Interviewer: The target is a DUF4397 domain-containing protein from Pedobacter, with this sequence: MKIFTSIYSSKITRIAAALLLTASALTFSSCSKDEMETTSISGLMVVNASPSYGTYNVYINNIVSPVNTKGALPFMGTTAPYINITPGANILKFTTASNTESVYTETTNLDKDKAYSYYLINDRPNLSGLLVQDDLSLTSAEKAFVRFINLSPDAGSLDLAISGGAVLVGDKAFKSASDFISADAKPYTLELKSKQSGAVLATIKDVTLTAGKMYTVVAGGFTTPGELQQPLRIEVITNR

The starting design is a 75-residue minibinder: MSKQLSKLERYRAFDALMEQYHAKARRLGLDNSDPSLKEIRERLTDVAKYISKGGKDQAKFEELYDKALEAIEKD

Folding the sequences together gives this model.
Amino acid sequence: MKIFTSIYSSKITRIAAALLLTASALTFSSCSKDEMETTSISGLMVVNASPSYGTYNVYINNIVSPVNTKGALPFMGTTAPYINITPGANILKFTTASNTESVYTETTNLDKDKAYSYYLINDRPNLSGLLVQDDLSLTSAEKAFVRFINLSPDAGSLDLAISGGAVLVGDKAFKSASDFISADAKPYTLELKSKQSGAVLATIKDVTLTAGKMYTVVAGGFTTPGELQQPLRIEVITNR
Amino acid sequence: MSKQLSKLERYRAFDALMEQYHAKARRLGLDNSDPSLKEIRERLTDVAKYISKGGKDQAKFEELYDKALEAIEKD
Repeated sequence: MKIFTSIYSSKITRIAAALLLTASALTFSSCSKDEMETTSISGLMVVNASPSYGTYNVYINNIVSPVNTKGALPFMGTTAPYINITPGANILKFTTASNTESVYTETTNLDKDKAYSYYLINDRPNLSGLLVQDDLSLTSAEKAFVRFINLSPDAGSLDLAISGGAVLVGDKAFKSASDFISADAKPYTLELKSKQSGAVLATIKDVTLTAGKMYTVVAGGFTTPGELQQPLRIEVITNR
Repeated sequence: MSKQLSKLERYRAFDALMEQYHAKARRLGLDNSDPSLKEIRERLTDVAKYISKGGKDQAKFEELYDKALEAIEKD
């Protein structure tokens, strides 16, 4: 028996490794709990809510591949579904579709076990980001869930309403989001109404809300679009 | 006879025009809302709207592109 060549600890290490593998079966029960606790992720959806004709690629933490795998994001384009991101500080870099130089970069902090929507807003050279935490915990066998965010730079405060019916979410100023509320699971025609004037500023037909699903209704664009500006519209994003 | 550009290629061409416009605004010390740049923004908007509507006529795209480039290069 060459005990000294067990300096490579091959026999002792192999015996210890076999014992560790047996203990690993026991610690696997503990490791399942620890792995769940140490395997933390944040959820991120990036939304191009910049009301221009620019299209953007999004890069996270200087990884060479963009997270928008379906192509550059046009106005109201998203990286849906949520992507898994390491919690903590994350560097988001936006480029045009034809260029690798950043047109906007921001570091944003994402807490573990939370989901977020990051909205790119305003326009070059004054792009900025709005981070919204998404509470995806609501469930129902019978109801859908909807929230409203106003990202129109010039519309003033908006109500989201059912056409010919009730206001679902009222009085949201620019960059303000509601909580998710329950709604009947059915088709809707939705309107944006000016809070100040009561005028219907935009309408979207055939919005079907499905039971158990969560939706964000986004107002974006300009009521009076100038050059290179998108007109006001309603976009419905499926969160979950 | 020009080759038919894909929608992605048309967006890339539009992005290149936008970069030239932004460079011109910087050289002049103007922001992107300055009234003196309005014609350039209008011609760029014509290109962007054509792409956004799914326009596929290559000759029409080239006409709009050339008008925007001419506006950028003017003066």

Where do they meet?

Designer: Mostly on the target's loops. The binder's first helix lies against Y53, T55, T96 to S98, R124 and L228, and its second against Y53, E227 and L228. All structures and outcomes here are computed predictions about the interface, not measurements.

Interviewer: Suppose the binder takes N32->S and R41->Q. What happens to binding?

Designer: Predicted binding drops sharply, with no reliable placement on the target. N32, in a binder loop, only grazed the target's R124 and P125. R41, on the second helix, lay against the target's E227 and L228 and formed a salt bridge with E227. Neutral glutamine cannot supply that charge, though either edit could be responsible.

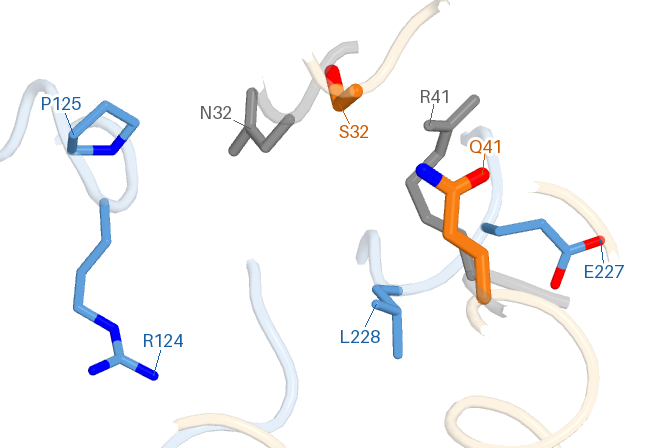
R41->Q and N32->S near the target's R124, P125, E227 and L228, with old side chains gray, new ones orange and target residues blue. The close-ups each come from a single predicted structure, whose polar contacts are dashed; only those that persist from model to model count as bonds in the text.

Interviewer: Evaluate N32->T alone: better, worse or equivalent?

Designer: Worse in the prediction, and the pose becomes uncertain. Such light contact doesn't explain that. Asparagine may help shape the binder's loop in a way that branched threonine cannot.

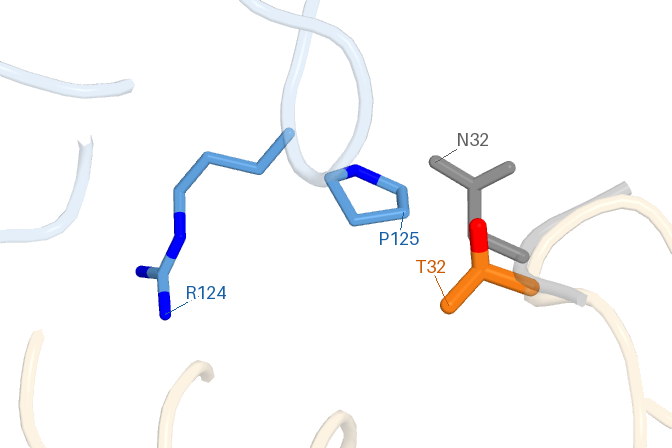
N32->T beside the target's R124 and P125.

Interviewer: Are D15->K and N32->L likely to harm binding?

Designer: Yes, likely very harmful. D15, on the first helix, rested against the target's T96 and S98 and hydrogen-bonded to the backbone of A97 and S98. Aspartate can accept bonds from backbone NH groups, which lysine cannot. But no dependable pose emerges, and N32 changes too, so the cause stays open.

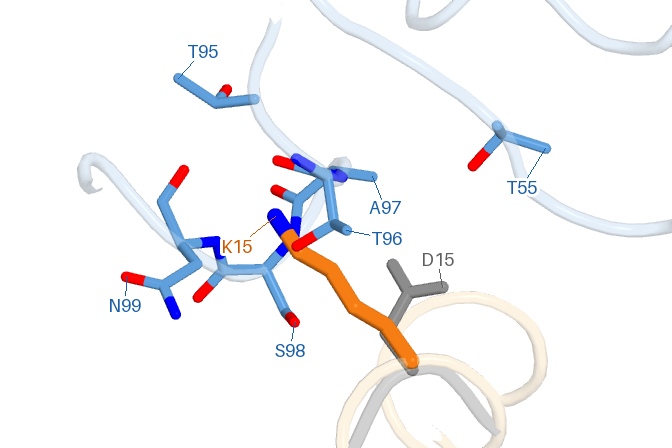
D15->K near the target's T55 and T96 to N99.

Interviewer: What do H22->D and E42->R do to affinity?

Designer: They lower the predicted affinity. On the first helix, H22 leaned on the target's R124. D22 forms a salt bridge there, but the binder's E19 loses its own and hydrogen-bonds to the target's N99, so one bridge merely replaces another. On the second helix, R42 removes a like-charge pairing with the target's E227, yet touches it without bridging.

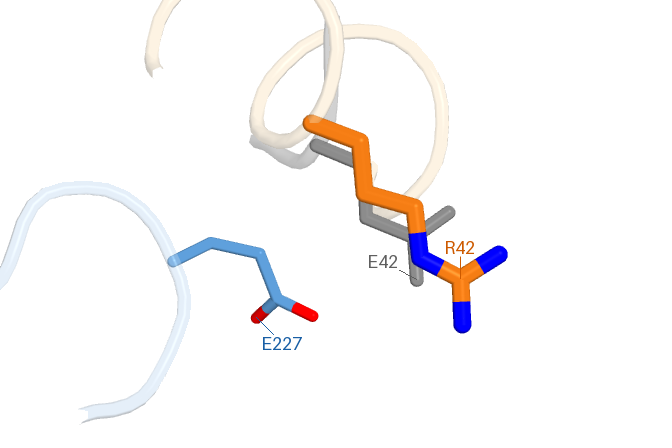
E42->R beside the target's E227.

Interviewer: Do D15->R and E19->D favour binding or disfavour it?

Designer: They strongly disfavour it in the model, leaving no trustworthy pose. Arginine cannot accept D15's hydrogen bonds, and the shorter acid at 19 may not reach the target's R124.

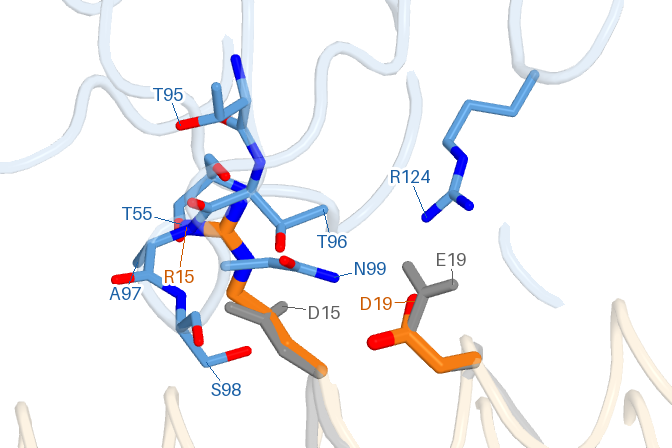
D15->R and E19->D near the target's T96 to N99 and R124.

Interviewer: What happens with R41->N and A48->L?

Designer: Expected binding falls steeply, and the binder's placement is unclear. Asparagine lacks the reach and charge that R41 offered the target's E227. A48, on the second helix, sat against the target's Y53, where leucine may be too bulky.

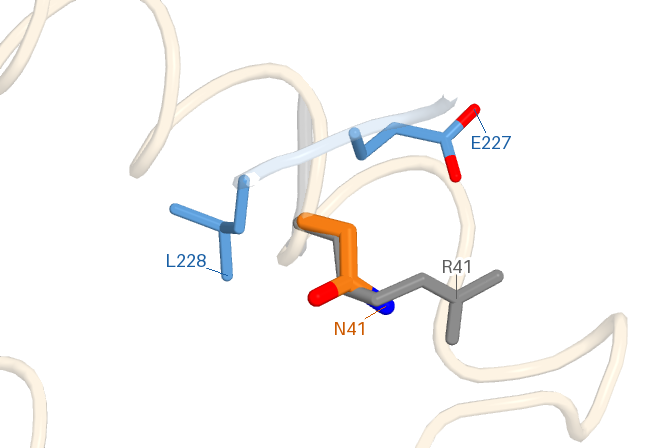
R41->N beside the target's E227 and L228.

Interviewer: How would you rate E19->Y with R41->Y?

Designer: A much worse binder, as predicted, with no settled pose. Both residues formed salt bridges, to the target's R124 and E227 respectively, and uncharged tyrosine can replace neither.

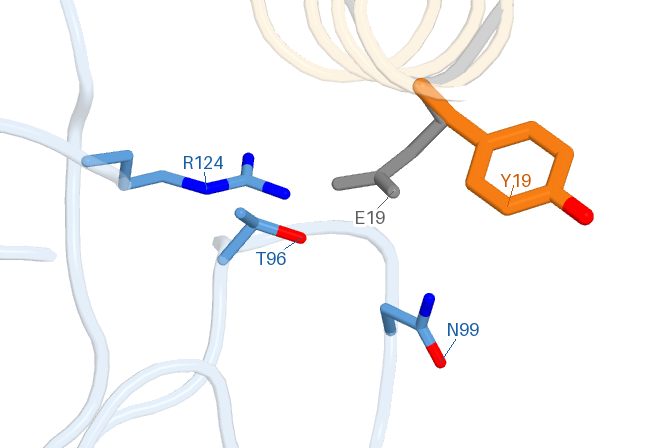
E19->Y near the target's T96, N99 and R124.

Interviewer: Would R12->M and D15->P be harmful?

Designer: Yes, likely harmful, and the pose is in doubt. R12, on the first helix, lay against the target's S98. Proline at 15 removes the hydrogen-bonding side chain and may distort that helix, though the edits' effects cannot be separated.

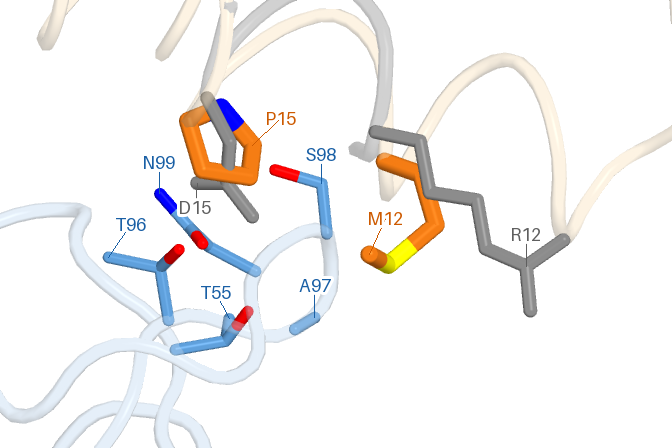
D15->P and R12->M near the target's T55 and T96 to N99.

Interviewer: How do K38->Y and T45->Y affect affinity?

Designer: Computed affinity is far lower, without a credible pose. On the second helix, K38 formed a salt bridge with the target's E227, and T45 hydrogen-bonded to the backbone of its L228. The tyrosines remove a charge and put a large ring where a small hydroxyl group fitted. The working design is still the starting one.

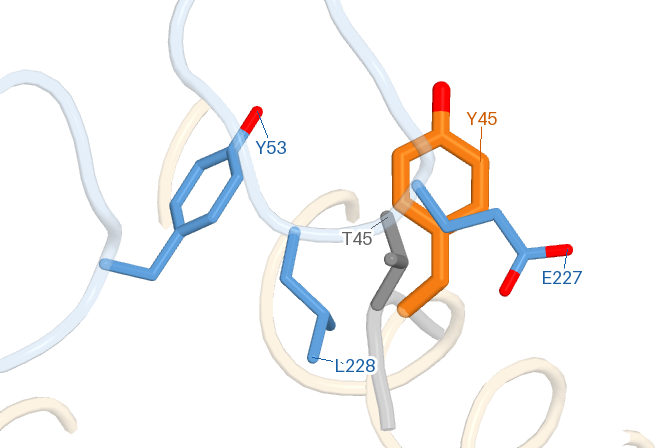
T45->Y near the target's Y53, E227 and L228.

Interviewer: Does R12->K favour binding?

Designer: It strongly favours predicted binding, and this becomes the working design. Lysine keeps the positive charge but only brushes the target's S98, where arginine rested against it. The contacts don't explain so large a gain.

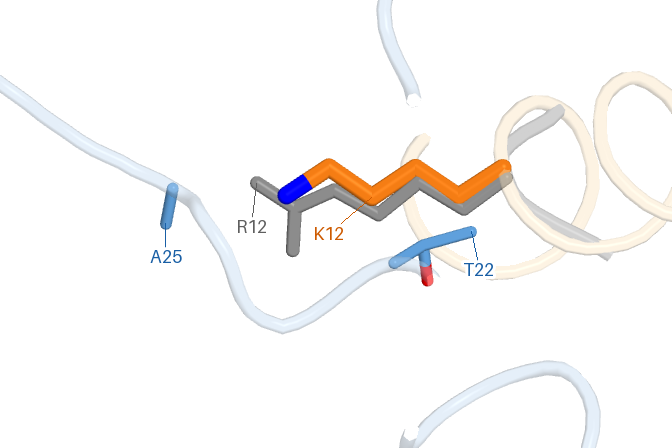
R12->K with the target's T22 and A25.

Interviewer: From there, what happens with N32->R and K49->N?

Designer: Modelled binding decreases greatly, and no clear pose remains. The binder's loop loses its asparagine again. K49, on the second helix, lay against the target's Y53, and asparagine may be too short to cover that ring.

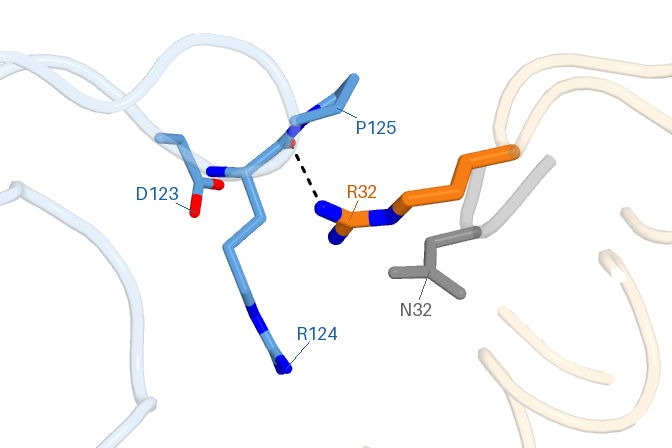
N32->R near the target's D123, R124 and P125.

Interviewer: Evaluate R41->L with Y65->E.

Designer: Far worse in the prediction, with the placement unresolved. Leucine cannot form R41's salt bridge to the target's E227. Y65, on the third helix, had no consistent contact with the target, so any effect there might come through the binder's fold.

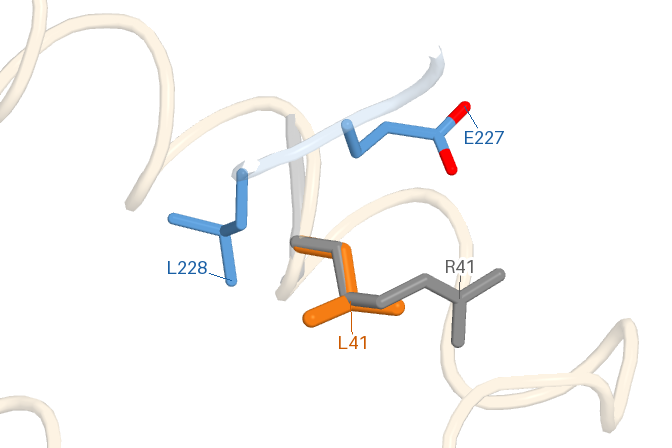
R41->L beside the target's E227 and L228.

Interviewer: Is A16->I likely to hurt?

Designer: Yes, it is predicted to. Either side chain at this first-helix position only skims the target's S98, but the pose shifts and the binder's F14 loses contact with the target's L228. The added bulk may change how the helix sits.

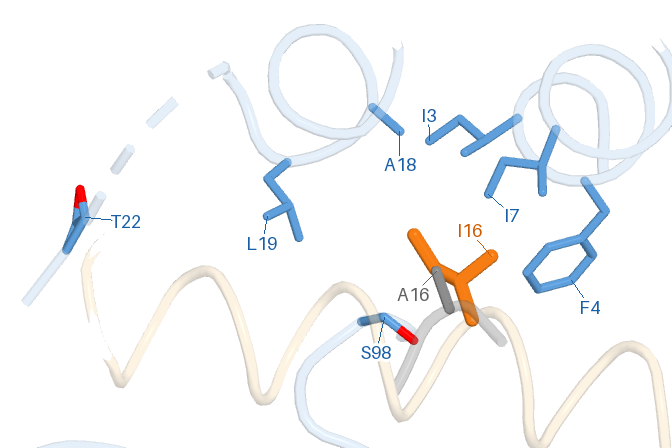
A16->I with the target's S98 and nearby residues including I3, F4 and I7.

Interviewer: What do H22->Y and E42->V do to affinity?

Designer: They raise the predicted affinity, and both join the working design. H22 had been touching and hydrogen-bonding to the target's R124; Y22 keeps the contact without the bond, and an aromatic ring generally suits arginine's flat charged group. V42 still touches the target's E227, without the like charge. The pose shifts, and the binder's K38 now also rests against E227. Removing repulsion may help, but the earlier design with R42 also did that and fared worse, so neither edit can take the credit alone.

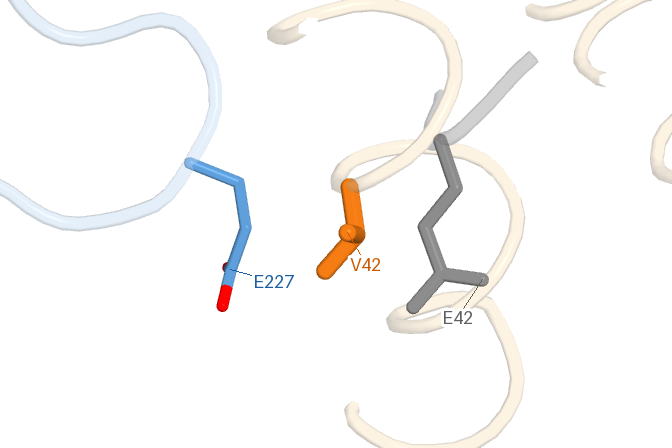
E42->V beside the target's E227.

Interviewer: Do A48->G and S52->V favour binding or disfavour it?

Designer: They favour it in the model, and both are carried forward. Both second-helix positions lay against the target's Y53. Glycine now hardly reaches it, while valine offers the ring a nonpolar surface. The pose shifts: the binder's Y11 gains contact with the target's P74, F14 with G54, and D15 hydrogen-bonds to the backbone of T55. The binder's V42 and L44 lose contact with E227 and L228 respectively. The pair may let the first helix seat better.

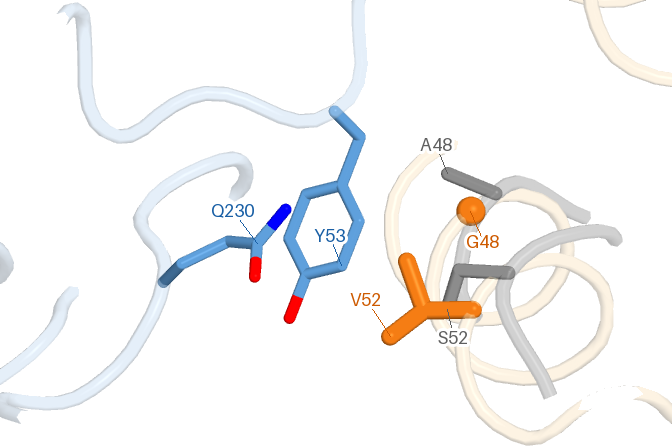
S52->V and A48->G near the target's Y53 and Q230.

Interviewer: What happens with A16->G?

Designer: Predicted binding stays about level, so alanine remains. The pose moves, but glycine grazes the target's S98 just as alanine did, suggesting that the methyl group contributes little.

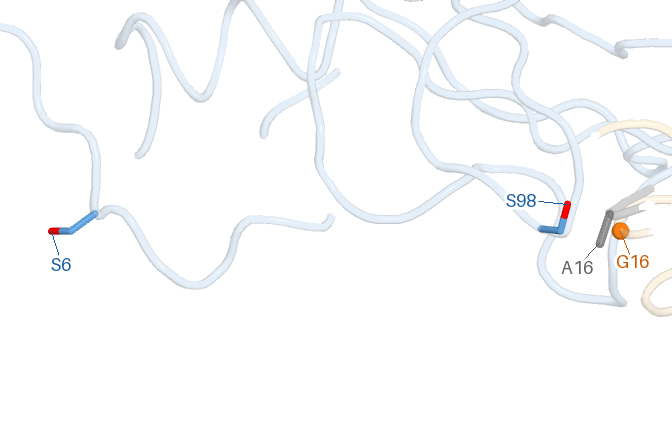
A16->G near the target's S6 and S98.

Interviewer: And K12->E: better, worse or equivalent?

Designer: About equivalent in the prediction, so lysine stays. K12 lightly touched the target's A97 and S98, while glutamate sits more fully against S98. Positive charge seems unnecessary here.

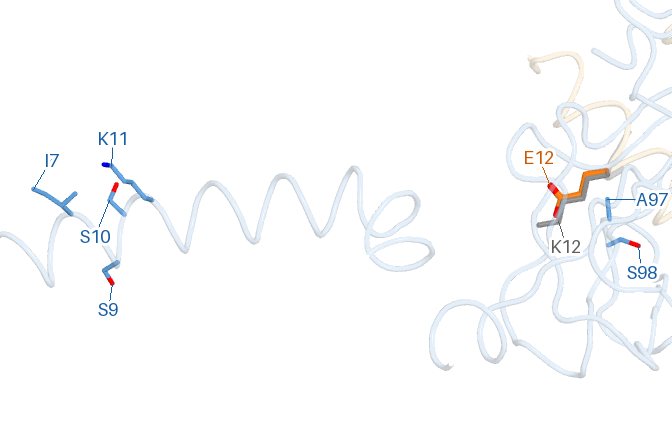
K12->E near the target's A97, S98 and S9 to K11.

Interviewer: Which design is best overall?

Designer: The one carrying R12->K, H22->Y, E42->V, A48->G and S52->V. Its interface is confidently modelled, and it is predicted to bind far better than the start: MSKQLSKLERYKAFDALMEQYYAKARRLGLDNSDPSLKEIRVRLTDVGKYIVKGGKDQAKFEELYDKALEAIEKD

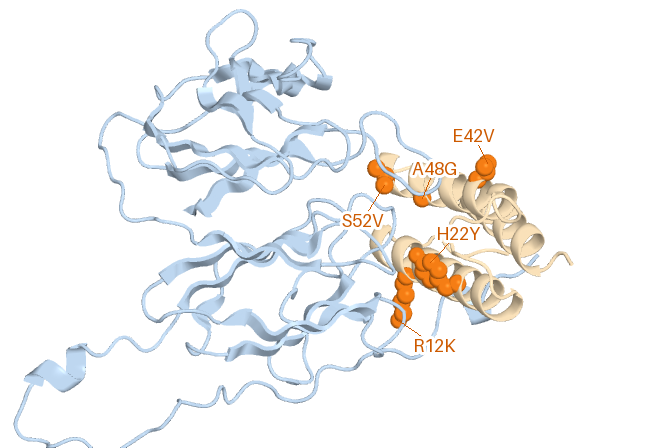
The final complex, with the target pale blue, the binder pale orange and side chains that differ from the start as orange spheres.

Interviewer: What does this target want from a binder?

Designer: The predictions favour a short hydrogen-bond acceptor, D15, for the target's T55 and A97, and complementary charges: E19 for its R124, K38 and R41 for its E227. Around the target's L228, they keep nonpolar M18 and the backbone-bonding hydroxyl of T45. Aromatic Y11 covers the target's T55 and P74, while F14, long K49 and nonpolar V52 surround its Y53. Y22 with V42, and G48 with V52, are favoured as pairs. At position 12, lysine beats arginine, and glutamate does about as well as lysine.

They argue against isoleucine's bulk at 16 and against replacing N32, despite how little those positions touch. Every design that replaces D15, E19 or R41 also fares worse, though always alongside a second edit, so the case for keeping each rests partly on its contacts.